Tuning a minibinder against a proteasome beta subunit

A methionine on a helix sits at the heart of this site on proteasome subunit beta from Enterobacterales, with hydrophobic neighbors and several acidic side chains around it. Our 82-residue minibinder meets this surface with its second and third helices. All structures and binding outcomes here are computed by a model, not measured.

Target: MTTVAWDGKTLASDTQASTGDVVCSRNEQKIYTAPSSGWEVYGDKILAIGCSGDCGAEMELQDLMANGMTYATEFLPTFGFSAIAIIGAGRAYVISKKEGDTRANISLQVEPYAIGSGGLIARTAMRCGKDAREAVQVAIEMDCYSGGNVDSFTIDQPAFIIVRKD

Starting binder: GILADLRNRFLNDDDEEDREEREQLAAVLLALILIFGDPDEKFKKRIRKAYRAYQRAERRGDEEKTRRTFEELIDLLEEYMQ

Predicted structure:
């Protein structure tokens, strides 16, 4: 399982991969950015996704978005998953499918959100004023299926904004 | 208080909606303790172990173990709040 959090500007995830109760990696990639050829859902360009669920679902989702995902898009019944797909500042799709189903639920999310085994903890942290990276860190402290490092994708500010880095 | 309410909801829970609400409230309490409390590392390890046991039991669908591990988690949260 996994923690993926979206605060409206930053999409963040843990980097732990587990098989059952055994940690297999602490450097697993869970955030993917769109290729130059692009990803689309309902005609919206997708900038990045964060995935939770069955291994392989992230690749199927990427392939389907590359061809343009719609309400009618059919998935293989193989995988259950949830994903957050970033449209832009404050706008994301939450995409979910149960194992056995061929259609995904796709809904627009305009508030901070999180998915995965640590998702409830991360959502609470964001409601308390934490950003997405901080929320994932809180979840990592408690959720045994989340761990490793915190990866993130942050939407660029308007071009005239001066960025202070660390 | 809130912990007694959580204990009562779990013992009397026959509804999936009540189970989801209970789990949400537990996650909220855990996050609030981590964000605003200052638990030492020994206590954090105890909470993590208890929460992990609950997570595993719930994922496996083991109702008896889920109830037992949830009660143990609530006992630890009560200890912290004293």
């Amino acid at each position: 399982m996994t923690t993926v959090a979206w605060d409206g500007k930053t999409l963040a995830s843990d980097t732990q991969a587990s098989t059952g109760d055994v940690v297999c990696s602490r450097n697993e990639q869970k955030i993917y950015t769109a290729p130059s050829s692009g990803w689309e859902v309902y005609g919206d360009k997708i900038l990045a996704i964060g995935c939770s669920g069955d291994c392989g679902a992230e690749m199927e989702l990427q392939d389907l978005m590359a061809n343009g995902m719609t309400y009618a898009t059919e998935f293989l019944p193989t995988f259950g998953f949830s994903a957050i797909a970033i449209i832009g500042a404050g706008r994301a799709y939450v995409i979910s499918k149960k194992e056995g189903d061929t259609r995904a639920n796709i809904s627009l999310q305009v508030e901070p959100y999180a998915i995965g085994s640590g998702g409830l903890i991360a959502r609470t942290a964001m409601r308390c004023g934490k950003d997405a990276r901080e929320a994932v860190q809180v979840a990592i402290e408690m959720d045994c299926y989340s761990g490793g490092n915190v990866d993130s994708f942050t939407i660029d500010q308007p071009a005239f904004i001066i960025v202070r880095k660390d | 208080g809130i912990l007694a309410d959580l204990r009562n909801r779990f013992l009397n829970d026959d509804d999936e909606e009540d189970r989801e609400e209970r789990e949400q409230l537990a996650a909220v309490l855990l996050a609030l303790i981590l964000i605003f409390g200052d638990p030492d590392e020994k206590f954090k390890k105890r909470i993590r172990k208890a929460y992990r046991a609950y997570q595993r039991a719930e994922r496996r669908g083991d109702e008896e173990k889920t109830r037992r591990t949830f009660e143990e988690l609530i006992d630890l949260l009560e200890e912290y709040m004293q």

Each step changes the baseline, meaning the best design so far, and is judged against it.

Step 1 is V28H, in helix 2, where the binder's valine rests on target Thr124. Which direction does binding move? Prediction: nowhere much, so the baseline stays. His28 keeps the contact and adds a hydrogen bond to Thr124. Elsewhere, binder Arg52 gains a bond to the target backbone while Arg48 loses one.

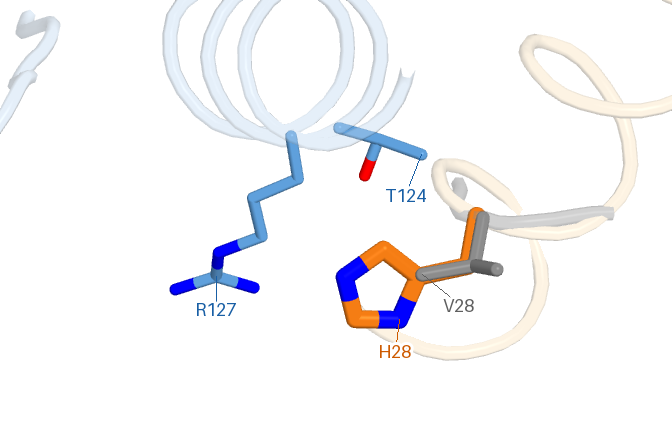
V28H beside target Thr124 and Arg127, with the old side chain gray, the new one orange and the target blue. Dashes in these pictures mark polar contacts in a single prediction; a bond that most other predictions lack is treated as absent in the text.

Step 2 pairs Q24F and A27N in helix 2, where Gln24 grazes target Leu120 and Ala27 sits against it. Would dropping this pair mean missing a better binder? Prediction: no, drop it; binding declines. Phe24 now presses on Leu120, and Asn27 touches both Leu120 and target Ile121. A polar amide may suit these greasy residues poorly, though either change could be responsible.

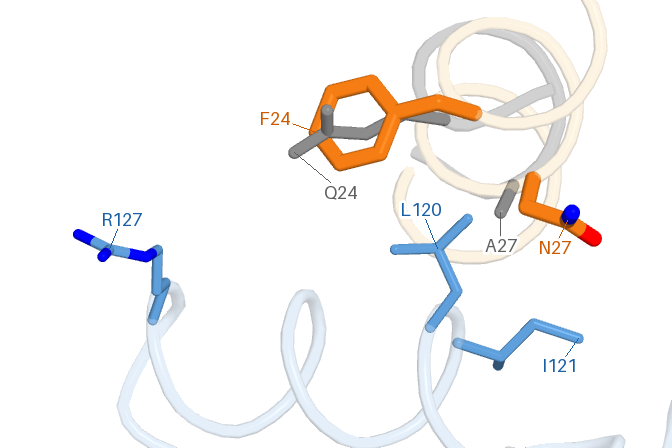
Q24F and A27N with target Leu120, Ile121 and Arg127.

Step 3 combines A31S in helix 2 with R56H in helix 3. Ala31 lies against target Thr124, and Arg56 forms a salt bridge with target Asp21. How well does this version bind? Prediction: probably less well than the baseline. Ser31 still meets Thr124, but His56 loses the bridge and only brushes the target. Weaker packing at 56 or added polarity at 31 could be the cost.

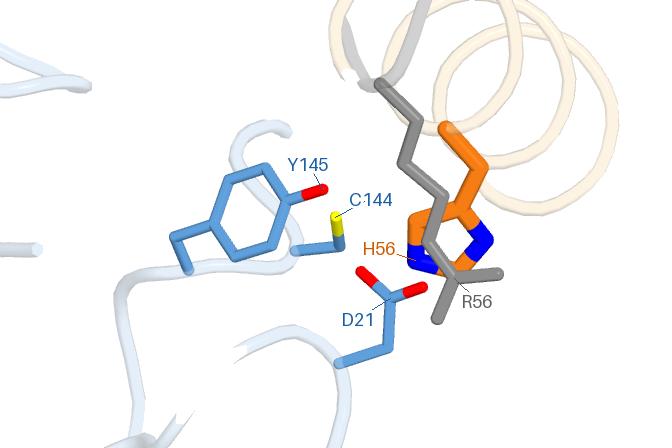
R56H with target Asp21, Cys144 and Tyr145.

Step 4, R56Y, replaces that same partner of target Asp21 on its own. Which way does binding go? Prediction: it stays about flat, and Arg56 remains. Tyr56 lies against target Asp21, Cys144 and Tyr145, so broader packing may make up for the missing salt bridge.

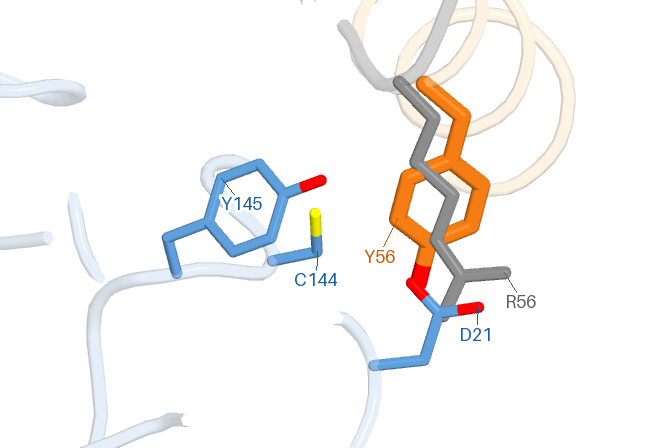
R56Y with target Asp21, Cys144 and Tyr145.

Step 5, V28S, returns to the valine on target Thr124. Would skipping it mean missing a better binder? Prediction: no, it binds about the same, and Val28 stays. Serine trades packing for a hydrogen bond to Thr124. As with histidine, the new bond may merely replace one to water.

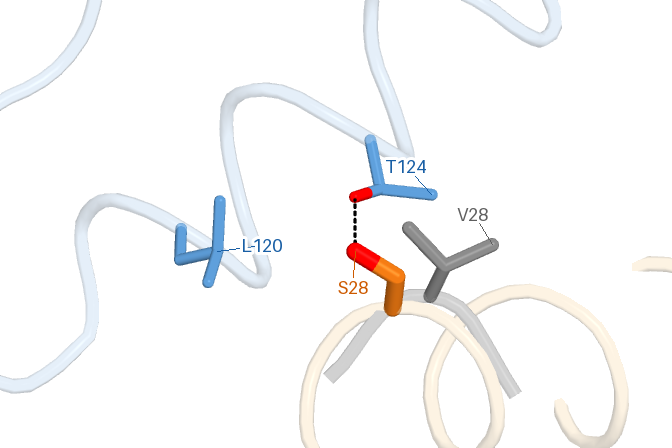
V28S with target Leu120 and Thr124.

Step 6 is K44E, in helix 3, where the lysine only skims target Glu141 and Met142. How well does the binder bind afterward? Prediction: probably far less well. The model cannot place this variant with confidence, so there are no contacts to interpret. Repulsion between the new glutamate and Glu141 is a plausible cause.

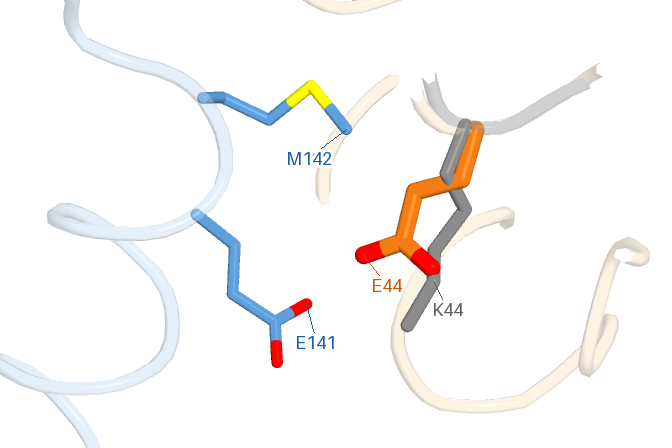
K44E laid onto the earlier design's pose, with target Glu141 and Met142.

Step 7 is R52H, in helix 3, where the arginine leans on target Cys144. Which direction does binding move? Prediction: upward, and this becomes the baseline. His52 keeps the Cys144 contact and hydrogen bonds to the backbone of target Met142. The compact ring probably holds a polar group at a suitable distance, with less flexibility to give up than arginine.

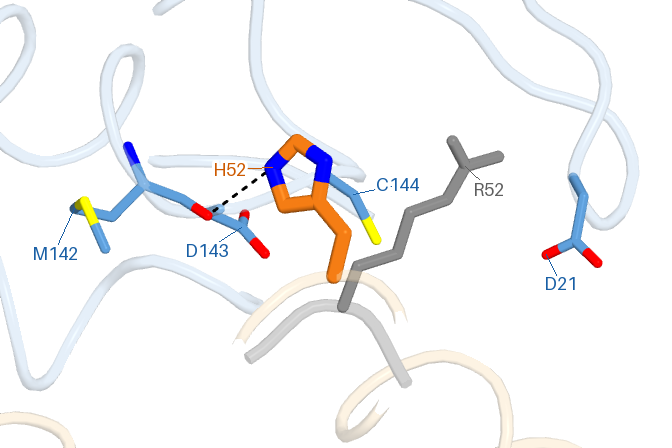
R52H with target Asp21, Met142, Asp143 and Cys144.

Step 8 joins I35V in helix 2 to R59M in helix 3. Ile35 nestles among target Ala125, Cys128 and Lys130, while Arg59 touches target Gly20 and Tyr145. Would leaving this pair out cost us a better binder? Prediction: no, binding declines. Val35 no longer reaches Cys128, and Met59 lies against target Met1 and Tyr145. The shorter valine may leave a gap, but this step cannot separate the changes.

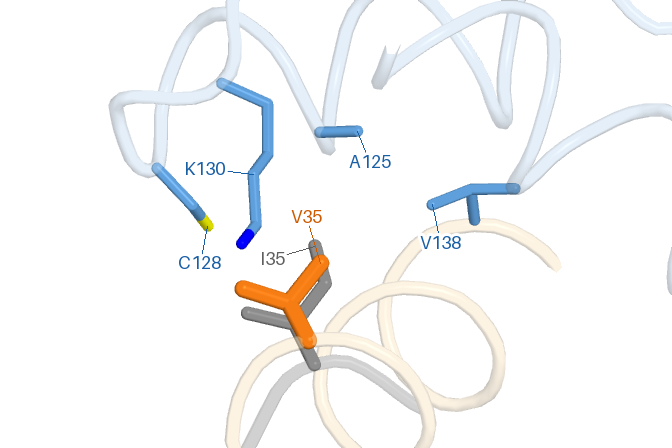
I35V with target Ala125, Cys128, Lys130 and Val138.

Step 9 makes I47A and R59L, both in helix 3. Ile47 rests on target Met142, and Arg59 on target Gly20 and Tyr145. How well does the result bind? Prediction: probably less well than before. Ala47 has no lasting contact with the target, and Leu59 keeps only Tyr145. Both side chains are shorter, and lost packing at either could explain the decline.

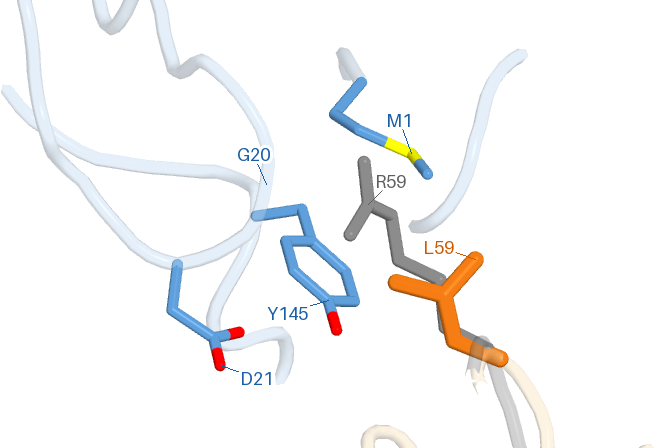
R59L with target Met1, Gly20, Asp21 and Tyr145.

Step 10 brings F36Y and H52D. Phe36, in helix 2, touches target Cys128, while His52 bonds to the backbone of target Met142 and touches Cys144. Where does binding go? Prediction: downward. Tyr36 and Asp52 keep their cysteine contacts, but the backbone bond disappears. Aspartate cannot donate a hydrogen bond as histidine can, and it brings negative charge toward an acidic stretch. That is a likely cause, though the tyrosine may contribute.

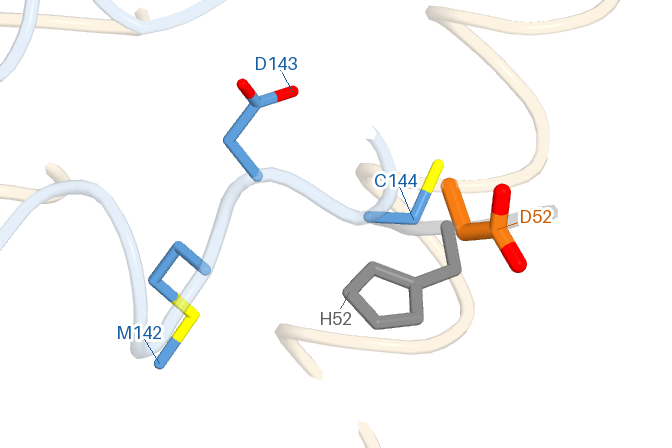
H52D with target Met142, Asp143 and Cys144.

Step 11 couples L30M with K44R. Leu30, in helix 2, sits against target Met142, and Lys44 just reaches target Glu141. Would dropping the pair mean missing a better binder? Prediction: yes, keep it; it binds better, and both changes enter the baseline. Met30 stays on Met142, and Arg44 forms a salt bridge with Glu141. Binder Arg48 now also bridges to Glu141 and touches Met142, while binder Leu34 gains contact with Glu141. Arginine's longer reach and broad charged tip probably suit this acid, but neither change is tested alone, so the credit belongs to the pair.

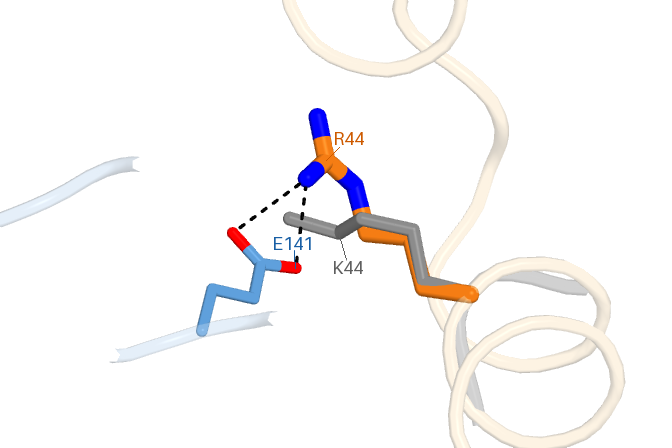
K44R with target Glu141.

Step 12 tries R59M alone, with Arg59 now lying against target Met1 and Tyr145. How well does this binder bind? Prediction: probably about as well as before, so Arg59 stays. Methionine keeps both contacts, suggesting that a long side chain matters more here than charge. It also points to I35V as the likelier problem in step 8, although the baseline has changed since then.

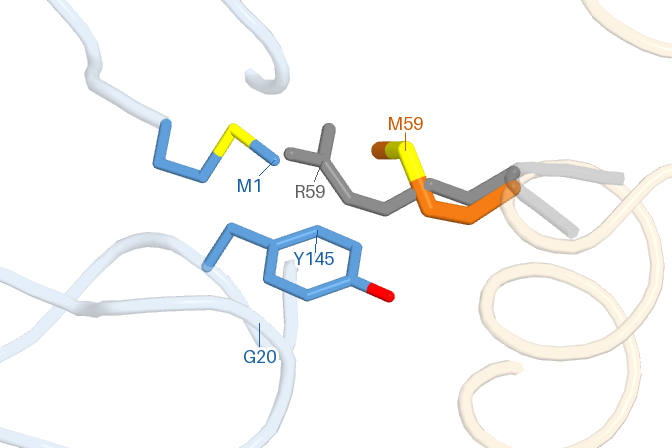
R59M with target Met1, Gly20 and Tyr145.

Step 13 puts L3F together with R59M. Leu3, in helix 1, makes no consistent contact with the target, and Arg59 meets target Met1 and Tyr145. Which direction does binding move? Prediction: downward. Phe3 also stays off the interface and Met59 keeps its partners, but binder Ala27 loses target Leu120 and binder Leu34 loses target Glu141. Since R59M alone is about neutral, L3F is implicated, perhaps because the bulkier ring shifts how the binder's helices fit together.

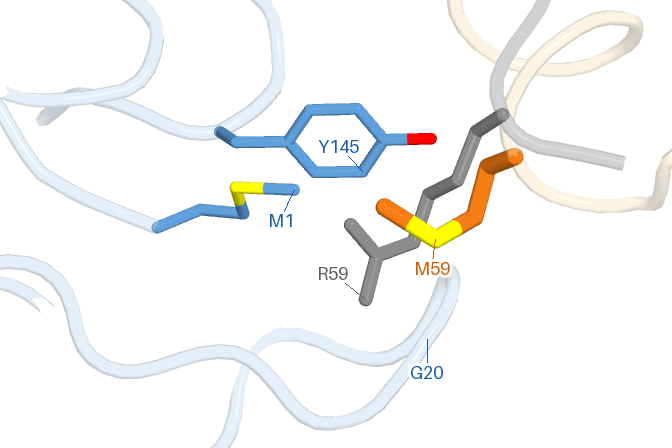
R59M in the variant that also carries L3F, with target Met1, Gly20 and Tyr145.

Step 14 is Y51F, in helix 3, where the tyrosine lies against target Ile121 and Met142. Would passing over it mean missing a better binder? Prediction: no, binding falls steeply. Phe51 touches the same residues, so the contacts do not explain the drop. The missing hydroxyl may have a polar role that they fail to capture.

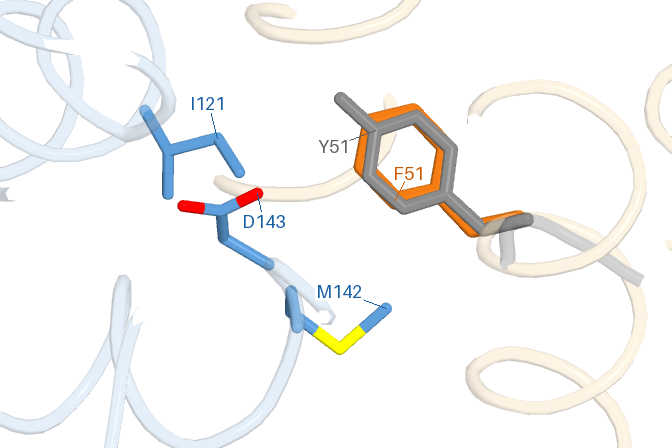
Y51F with target Ile121, Met142 and Asp143.

Step 15 combines F36L with Y51F. In the baseline, Phe36 touches target Cys128, and Tyr51 touches target Ile121 and Met142. How well does this combination bind? Prediction: probably less well than the baseline. Leu36 holds on to Cys128, but Phe51 loses Ile121, and contacts shift along helix 2. Y51F is the likely cause, given its effect alone, though it is unclear why the decline is milder here.

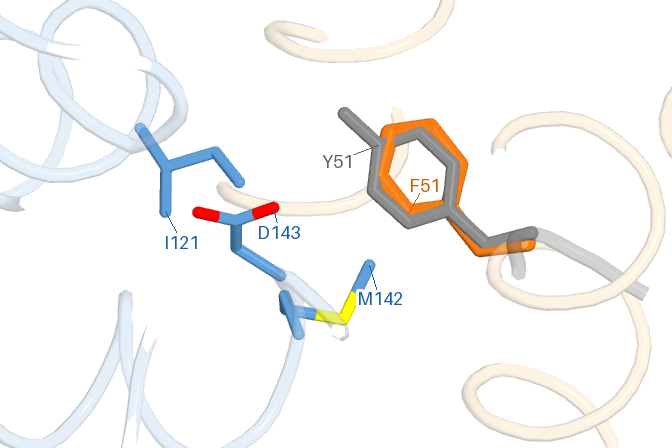
Y51F in the variant that also carries F36L, with target Ile121, Met142 and Asp143.

The best design overall comes from step 11. It carries L30M, K44R and R52H, has a confidently modelled interface, and is predicted to bind far better than the start.

Final binder: GILADLRNRFLNDDDEEDREEREQLAAVLMALILIFGDPDEKFRKRIRKAYHAYQRAERRGDEEKTRRTFEELIDLLEEYMQ

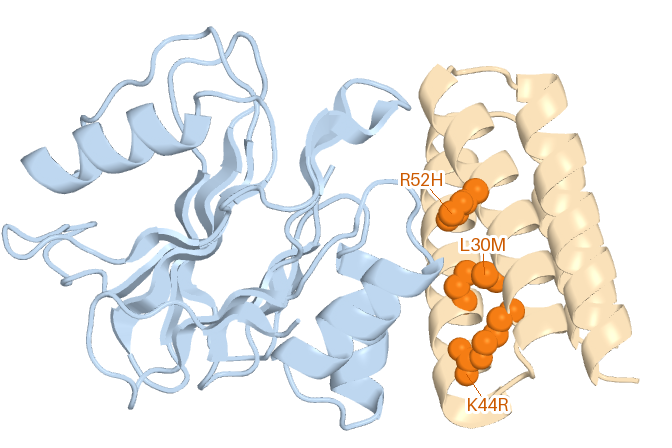
The final complex, with the target pale blue, the binder pale orange and the side chains changed by L30M, K44R and R52H as orange spheres.

So what does this target want? The predictions favor a binder that surrounds target Met142 with large, mostly hydrophobic side chains, here Met30, Leu34, Ile47 and Tyr51, with the tyrosine's hydroxyl intact. Along the target helix from Leu120 to Cys128, they favor keeping the binder's small Ala27 and Ala31 and bulky Ile35 and Phe36, though that evidence comes from paired changes.

Around this core, they favor positive charge facing target Glu141, supplied by binder Arg44 and Arg48, and a histidine at 52 that bonds to the target backbone. Binder Gln55 bonds to target Asp143 and the Cys144 backbone, and binder Arg60 pairs with target Asp21, but neither is varied. There is some freedom at binder positions 28, 56 and 59, which accept histidine or serine, tyrosine, and methionine respectively. The predictions argue most strongly against glutamate at 44 and phenylalanine at 51, and more tentatively against an acid at 52, shorter side chains at 35 and 47, and extra bulk at position 3.